User: The target is a phage virion morphogenesis protein from the Terrabacteria group: MGVRISGDLEGLERRLRSMRDLSLRPAARKIGEALVSSSIRRFNEQKAPDGTPWQPLAASTIAPRKRDFTRSGRLRKSAERRLVNRKILIQTARLRNSIAFTVNGTTVAVGTNVVYAATHQFGAKAGAFGRTSRGQAIPFGDIPARPFLGISREDQVEIERILKGGLDTL

The starting design is a 70-residue minibinder: MKLFRKFIKKLFKIKKNKDKGSFYLLNIKKLGKIYEILKDFPEYKYINDDDDDDDDEIMEKIVKEVEKND

Co-folded model of the target and the binder:
């Protein structure tokens, strides 16, 4: 069964065209601000746009401790993960602080220009970026996805509210 | 409107760029046009959650109509 669209589409287009640059720009800026705010909130709450919690990012002591080593003197796997997590935590703070929006015409872009954003958003398998000169995988182990970019249900409601307010006042 | 919110998701696009980070884009002009269409044709404001496939067909036809006039 197909969709029937009736009514005055030409009149609707004329109205939208007359509002395009001036009336939609304030709405686009408000939407950008809301989406940046919600993206930053995901870092504070450590959850994805769909509400799924991230694998935790815990602050930890950087220096190895005696308990970090086995009796044979090898660094325990847990100690290795703790040191990698510290680097990820520092990168995560920089990533959060880099989130911004731009408005180009009537298009809103939300995100960050930090190069490791894609790894945070989508994760990475061990070795996905090649190897060091000493043959170690980059990254050393799998990195789980910790999504921060996206449009949650709450975001959808807010976008609709902002658009309704902007369009109804014209 | 539940259908309008589905359009927000449908028009959402994440761009992955190795050299420039990660962004997603929303075309506010298209979303505004879709909102006005749904406002003028209230029979499409709410579609039951029974079958998302019907929603996809309807949404594609509306997007095509909006893009014809853009």
């Amino acid at each position: 069964m197909g969709v029937r669209i009736s009514g005055d589409l030409e009149g609707l287009e004329r109205r939208l065209r007359s509002m395009r640059d001036l009336s939609l720009r304030p709405a686009a800026r408000k939407i950008g601000e809301a989406l940046v705010s919600s993206s930053i909130r995901r870092f504070n709450e450590q959850k994805a746009p769909d509400g799924t919690p991230w694998q935790p990012l815990a602050a930890s002591t950087i220096a190895p401790r005696k308990r970090d080593f086995t009796r044979s003197g090898r660094l325990r796997k847990s100690a290795e993960r703790r040191l990698v997590n510290r680097k990820i935590l520092i990168q995560t703070a920089r990533l959060r602080n880099s989130i911004a929006f731009t408005v180009n015409g009537t298009t809103v872009a939300v995100g960050t220009n930090v190069v490791y954003a894609a790894t945070h958003q989508f994760g990475a398998k061990a070795g996905a970026f090649g190897r060091t000169s000493r043959g170690q995988a980059i990254p050393f182990g799998d990195i789980p996805a910790r999504p921060f970019l996206g449009i949650s249900r709450e975001d959808q409601v807010e976008i609709e509210r902002i658009l309704k307010g902007g369009l109804d006042t014209l | 409107m539940k259908l309008f919110r589905k359009f927000i998701k449908k028009l959402f696009k994440i761009k992955k760029n190795k050299d420039k980070g990660s962004f997603y884009l929303l075309n506010i002009k298209k979303l505004g046009k879709i909102y006005e269409i749904l406002k003028d044709f209230p029979e499409y404001k709410y579609i039951n959650d029974d079958d998302d496939d019907d929603d996809d067909e309807i949404m594609e036809k509306i997007v095509k109509e909006v893009e014809k006039n853009d």

Where do they meet?

Reply: A binder strand pairs with the target's strand from Thr107 to Thr112. The binder's first helix lies against target Gln156 to Leu163, and its second reaches the target helix carrying Leu12, Arg15 and Leu16. All structures and binding changes here are computed by a model, not measured. Each trial makes swaps in the parent, the best binder so far.

User: The first trial changes phenylalanine 4 to leucine and isoleucine 28 to glutamate. Phe4 touches target Glu160 and Leu163, and Ile28 touches target Ala28, Thr106 and Val108. How does this stack up against the parent?

Reply: Behind it in predicted binding, with no reliable pose. A charge in that largely nonpolar pocket is probably costly, but either swap could be responsible.

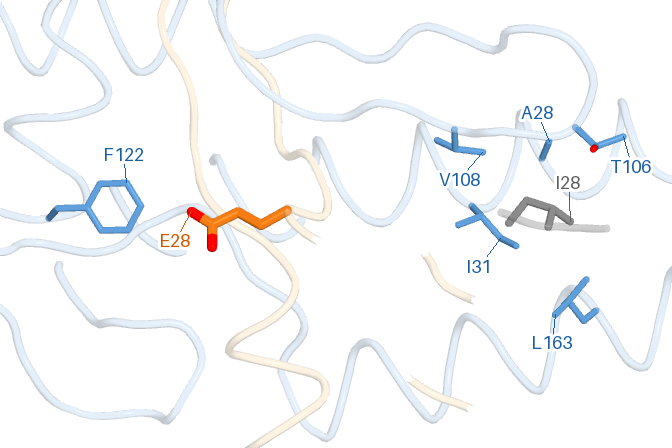
Isoleucine 28 to glutamate, laid onto the parent's pose near target Ala28 and Val108, with the old side chain gray, the new orange and target residues blue. In every panel, a dashed line is a polar contact in that particular model; the description keeps to bonds found in a majority of the models.

User: Next are arginine 5 to alanine and glutamate 36 to aspartate. Arg5 and Glu36 form salt bridges with target Glu160 and Arg15, respectively. Would this improve on the parent?

Reply: No, it is a predicted setback, and the model cannot place the binder confidently. Alanine removes one charge and aspartate shortens the other's reach, so both bridges may suffer.

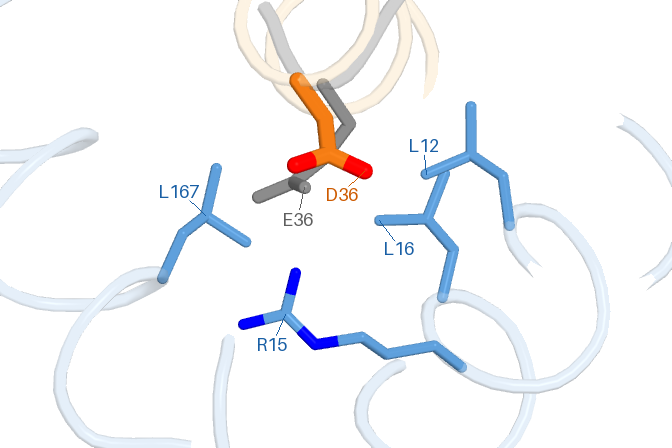
Glutamate 36 to aspartate, laid onto the parent's pose near target Arg15 and Leu16.

User: Tyr24 lies among target Leu35, Val110 and Leu149 to Ile151, and hydrogen-bonds to Gly150's backbone. What is expected from tyrosine 24 to phenylalanine?

Reply: Predicted binding is essentially unchanged. The ring keeps its neighbors and only the bond to Gly150 goes, suggesting the hydroxyl adds little.

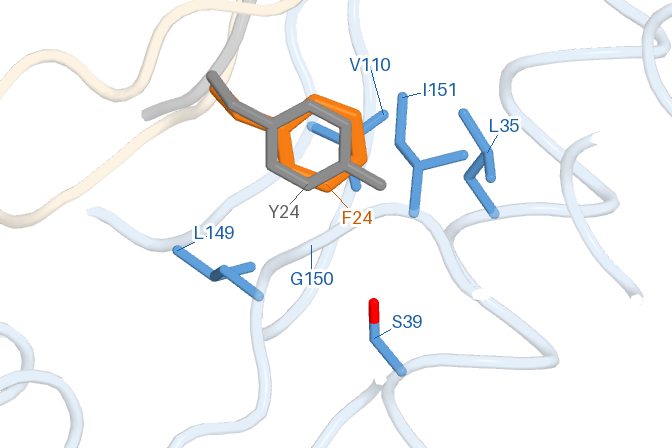
Tyrosine 24 to phenylalanine, near target Leu35, Val110 and Gly150.

User: How does phenylalanine 4 to isoleucine compare, given that ring's contact with target Glu160 and Leu163?

Reply: It falls behind in the predictions, with no dependable pose. A smaller, branched side chain may not cover this surface as the ring does.

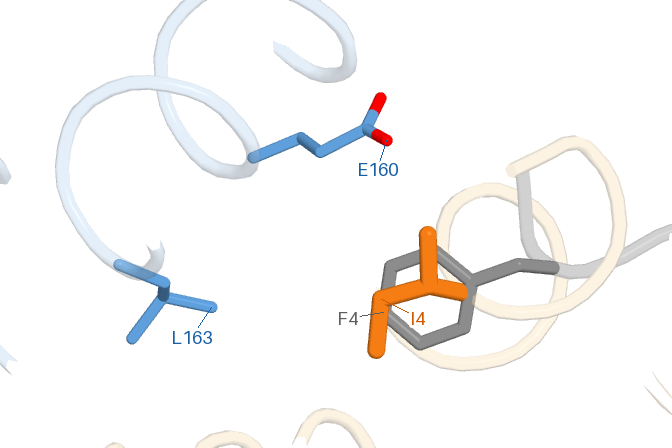
Phenylalanine 4 to isoleucine, near target Glu160 and Leu163.

User: Gly21, in a loop, only grazes target Thr112 to Val114. Would glycine 21 to phenylalanine be an improvement?

Reply: Yes, a predicted improvement, and it becomes the parent. The ring reaches target Ala118, Gln121 and Leu149, plausibly burying surface that glycine leaves open.

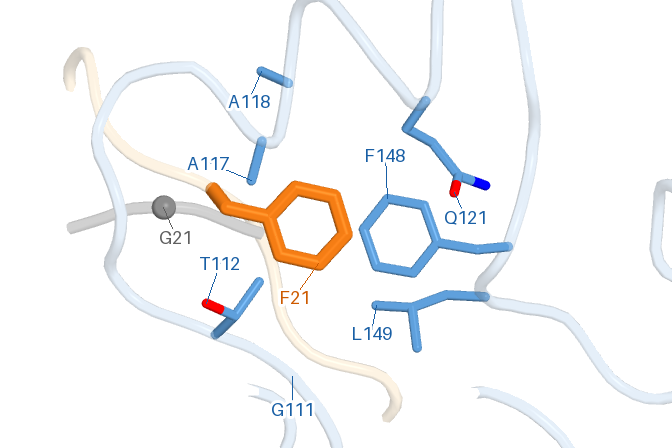
Glycine 21 to phenylalanine, near target Ala118, Gln121 and Leu149.

User: Val63, in the binder's last helix, has no lasting target contact. What should valine 63 to isoleucine do?

Reply: Binding is expected to stay about the same. Isoleucine also stays clear of the target, which probably explains it. The parent stands.

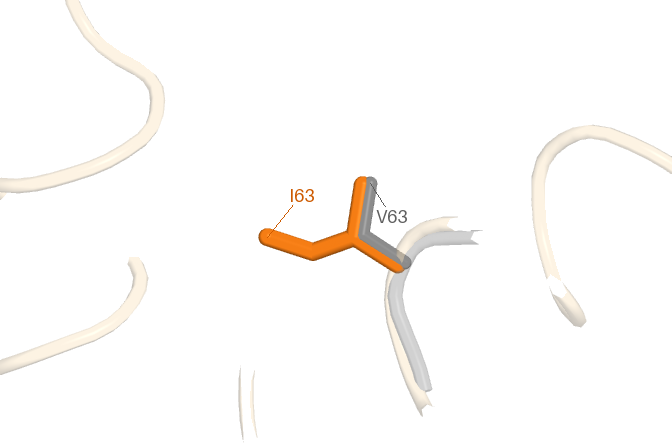
Valine 63 to isoleucine, with no target residue close enough to draw.

User: Now methionine 1 to lysine and lysine 33 to methionine. Met1 makes a backbone hydrogen bond to target Glu160, and Lys33 rests against target Leu16 and Met19. Ahead or behind?

Reply: Behind, as modelled. Lys1 holds no steady contact, and Met33 keeps Leu16 but loses Met19. Binder Lys39 also nears target Arg15, a like charge. Any of these could contribute.

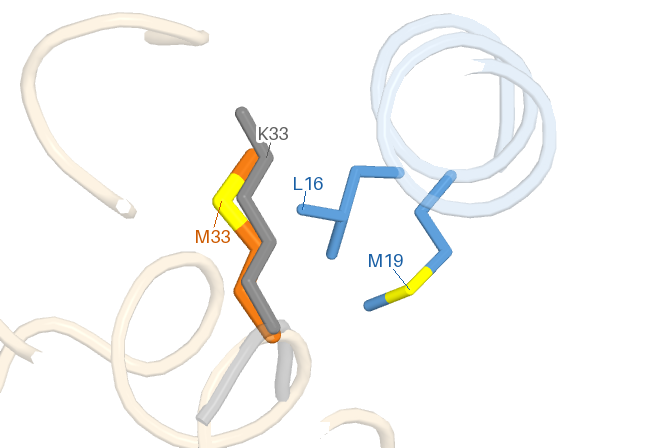
Lysine 33 to methionine, near target Leu16 and Met19.

User: Phe23 lies over target Ala109 to Gly111. Would phenylalanine 23 to tryptophan give a better binder?

Reply: No, the predicted change is lateral, so it is not kept. Tryptophan adds target Ala100 and hydrogen-bonds to Asn113 and Thr112's backbone. Binder Ile8 and Leu26 lose target Ile151, however, which may offset that.

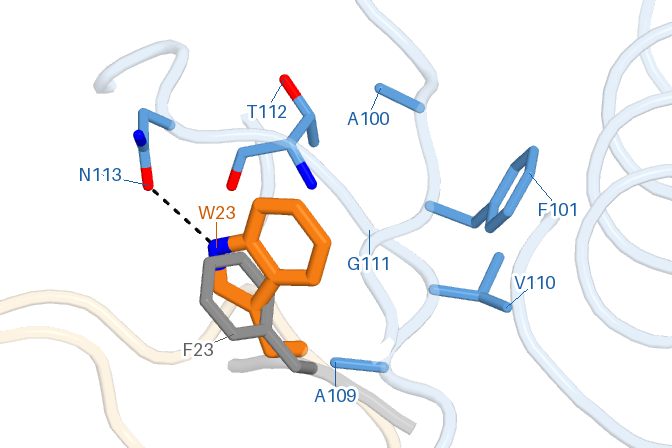
Phenylalanine 23 to tryptophan, near target Ala100, Thr112 and Asn113.

User: Tyr35, in the second helix, leans on target Glu160, Lys164 and Leu167. What is the outlook for tyrosine 35 to glutamate?

Reply: Binding is predicted to be much weaker, and no trustworthy pose emerges. Glutamate removes the ring covering Leu167 and would put negative charge near Glu160, both plausible costs.

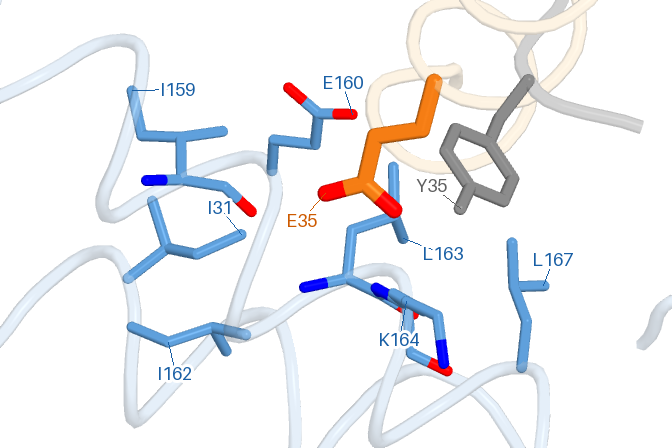
Tyrosine 35 to glutamate, laid onto the parent's pose near target Glu160, Lys164 and Leu167.

User: Take tyrosine 44 to leucine with glutamate 65 to leucine. Tyr44 touches target Val3, while Glu65 has no stable partner. Where does this trial land?

Reply: Far ahead in predicted binding, and both swaps enter the parent. Leu44 keeps Val3, and Leu65 meets target Leu9 and Glu13. Leucine likely suits that greasy, acidic patch better than glutamate, though neither swap is tested alone.

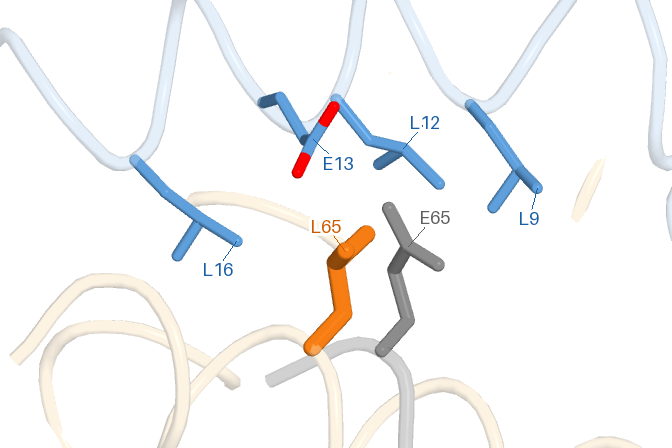
Glutamate 65 to leucine, near target Leu9, Leu12, Glu13 and Leu16.

User: Next come serine 22 to leucine and phenylalanine 23 to tryptophan. Ser22 pairs its backbone with target Thr112, and Phe23 now touches only target Gly111. Would these improve predicted binding?

Reply: Yes, the model predicts a gain, and both are carried forward. Leu22 keeps the pairing and nestles among target Ala117, Gln121, Phe122, Phe148 and Leu149. Trp23 again bonds to Thr112 and Asn113. Tryptophan alone was neutral in an earlier parent, which points to leucine filling this pocket, though the two may cooperate.

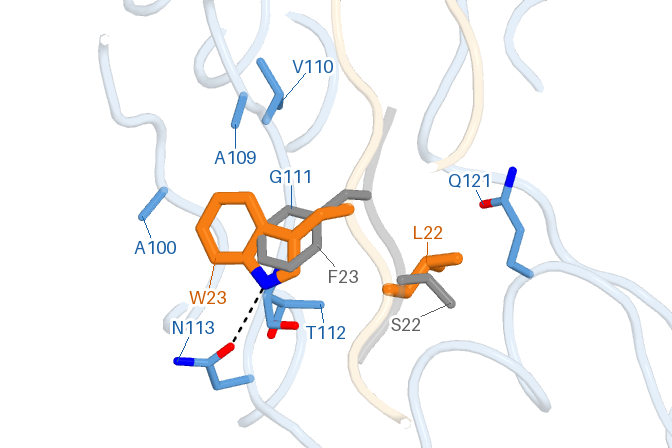
Serine 22 to leucine and phenylalanine 23 to tryptophan, near target Ala100, Thr112, Asn113 and Gln121.

User: What is expected from leucine 22 to isoleucine with aspartate 54 to tyrosine? Leu22 occupies that pocket, and Asp54 has no regular target contact.

Reply: Binding is expected to diminish. Ile22 gains target Ala118 but loses Phe122 and Phe148, while Tyr54 hydrogen-bonds to target Val3's backbone. Isoleucine's earlier branch may fit less well, but tyrosine could share the blame.

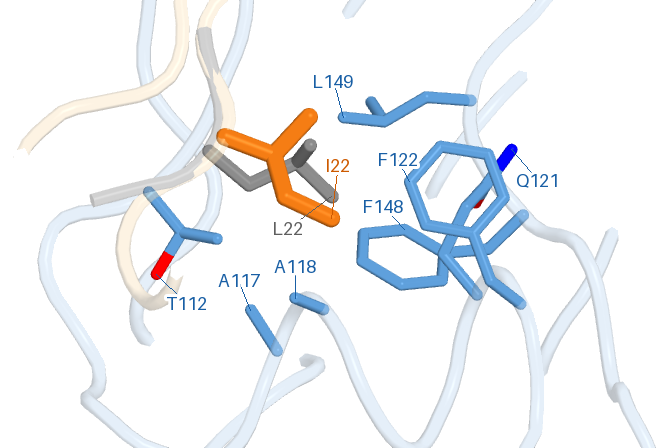
Leucine 22 to isoleucine, near target Ala118, Phe122 and Phe148.

User: How do isoleucine 28 to valine and glutamate 57 to lysine stack up? Ile28 touches target Leu24, Ala28, Ile31 and Val108, and Glu57 has no steady partner.

Reply: Roughly level in the predictions, so the parent stays. Val28 loses Val108 but keeps the rest, including its backbone bond to target Thr106. Lys57 stays off the target. A slightly smaller hydrophobic residue seems tolerable at 28.

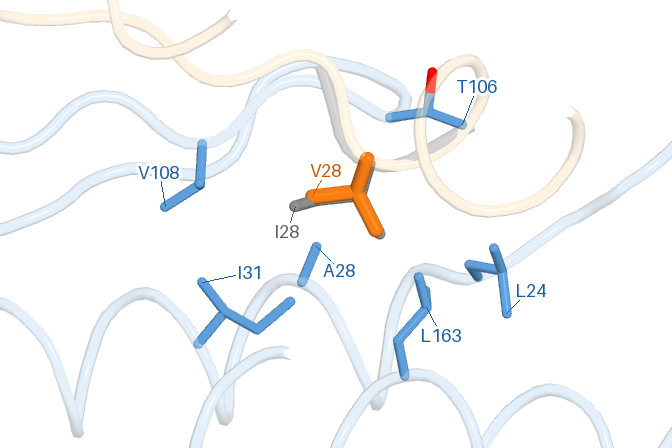
Isoleucine 28 to valine, near target Leu24, Ala28, Ile31 and Val108.

User: Neither Phe7 nor Lys20 consistently touches the target. Would phenylalanine 7 to leucine with lysine 20 to proline help?

Reply: No, a modelled setback. Leu7 finds no partner and Pro20 only brushes target Val115. Their contacts do not explain the loss, though altered binder folding might.

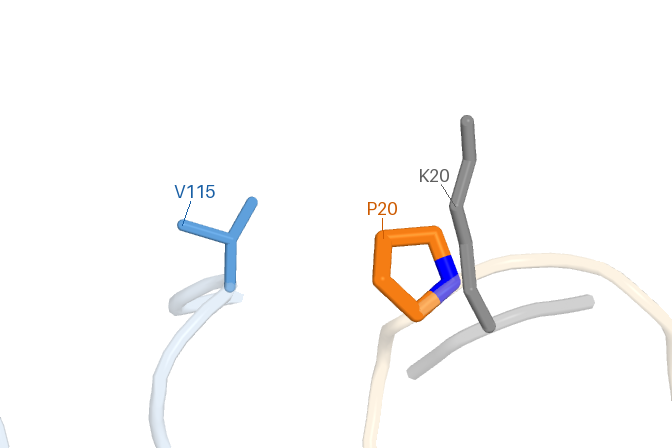
Lysine 20 to proline, near target Val115.

User: Consider phenylalanine 21 to glycine with glutamate 36 to valine. Phe21 now rests on target Asn113 and Val115, and Glu36 bridges to target Arg15 and touches Met19. What is the likely result?

Reply: Binding is predicted to drop sharply, with a different pose. Gly21 merely skims the target and Val36 loses both partners. The missing salt bridge is a plausible cause, but this trial cannot separate the swaps.

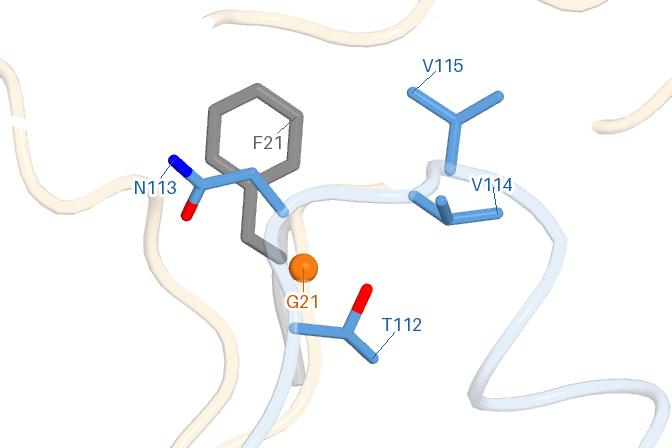
Phenylalanine 21 to glycine, near target Thr112 to Val115.

User: Now leucine 25 to serine and lysine 33 to methionine. Leu25 covers target Thr107 and Ala109, and Lys33 touches target Leu16 and Met19. How does this compare?

Reply: Far behind, by the model. Ser25 retains only Ala109, while Met33 keeps both neighbors. Small, polar serine may leave the target strand exposed, though methionine also featured in an earlier setback.

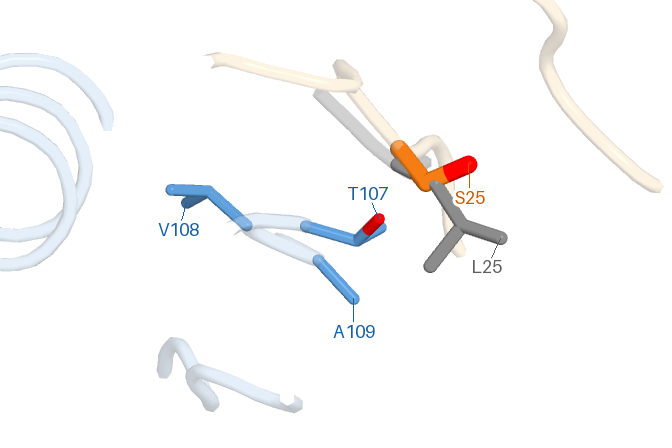
Leucine 25 to serine, near target Thr107 to Ala109.

User: Would phenylalanine 21 to glycine alone, removing the ring from target Asn113 and Val115, beat the parent?

Reply: No, predicted binding is about level, and Phe21 stays. Glycine makes only glancing contact. The ring may matter less now that binder Leu22 covers target Gln121 and Leu149. This also implicates valine 36 in the earlier sharp drop.

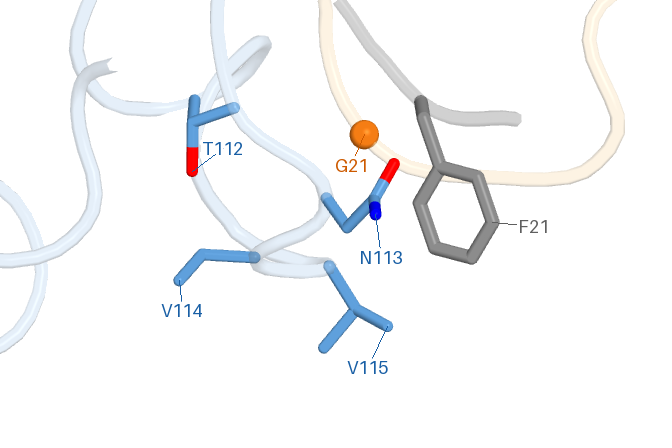
Phenylalanine 21 to glycine, near target Thr112, Asn113, Val114 and Val115.

User: What about leucine 22 to phenylalanine with isoleucine 28 to glutamine? Leu22 sits by target Phe122 and Phe148, and Ile28 by target Ile31 and Val108.

Reply: The predicted binding is much weaker. The pose shifts, and neither new residue holds a steady target contact. Phenylalanine may be too bulky for one pocket, or glutamine too polar for the other.

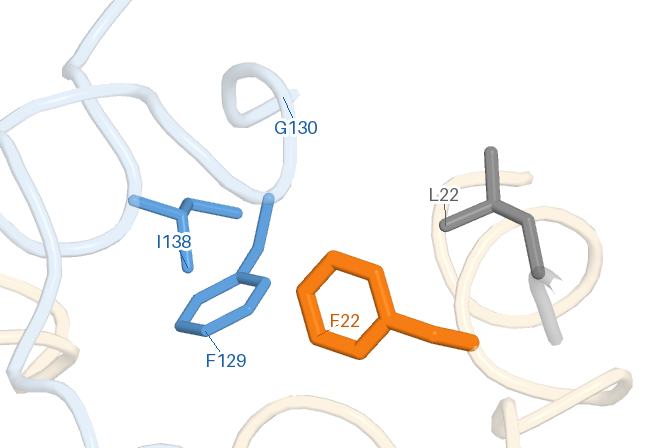
Leucine 22 to phenylalanine, with the old binder laid onto the new pose, near target Phe129, Gly130 and Ile138.

User: Tyr24 pairs its backbone with target Val110 and touches Leu149, while Asp54 stays off the target. How do tyrosine 24 to histidine and aspartate 54 to proline fare?

Reply: Far behind in predicted binding. His24 keeps those contacts and adds target Gly150, and Pro54 makes none, so local contacts do not explain it. Proline may disturb the binder's helix, or histidine may be too polar.

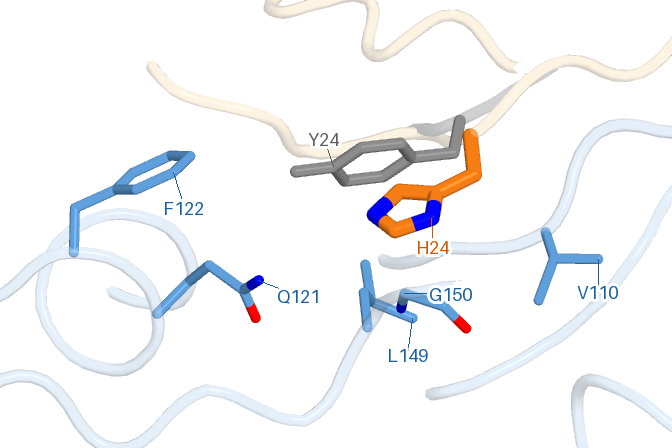
Tyrosine 24 to histidine, near target Val110, Leu149 and Gly150.

User: Which design is best overall?

Reply: The one carrying Phe21, Leu22, Trp23, Leu44 and Leu65. It has a confidently modelled interface and is predicted to bind far better than the start: MKLFRKFIKKLFKIKKNKDKFLWYLLNIKKLGKIYEILKDFPELKYINDDDDDDDDEIMEKIVKLVEKND

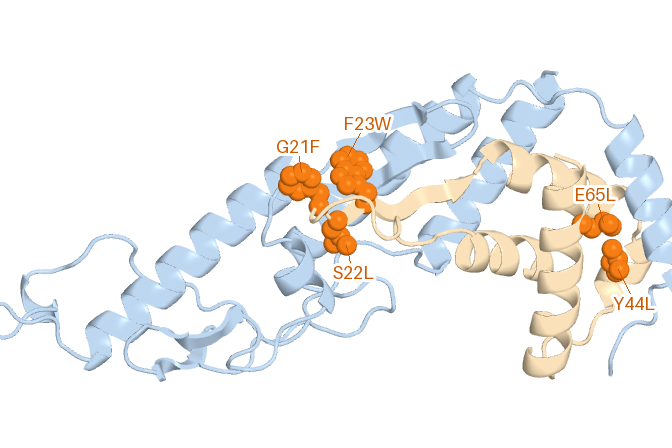
The final complex, with the target pale blue, the binder pale orange and side chains that differ from the start as orange spheres.

User: What does this target want from a binder?

Reply: The predictions favor a strand paired with the target's and flanked by hydrophobic contacts. On the binder, that means leucine at 22 in the pocket by target Phe122 and Phe148, an aromatic residue at 23, tyrosine or phenylalanine at 24, leucine at 25, and isoleucine or valine at 28. Phe21 appears dispensable in the final design.

On the helices, they favor binder Phe4 and Tyr35 against target Leu163 and Leu167, and binder Leu65 by target Leu9, introduced together with Leu44. Binder Arg5 and Glu36 look worth keeping for their salt bridges to target Glu160 and Arg15.

The clearest swaps to avoid are isoleucine at 4 and glutamate at 35. Paired swaps argue more tentatively against polar residues at 25 and 28, reshaping Leu22, shortening or neutralizing Glu36, methionine at 33, and proline at 20 or 54.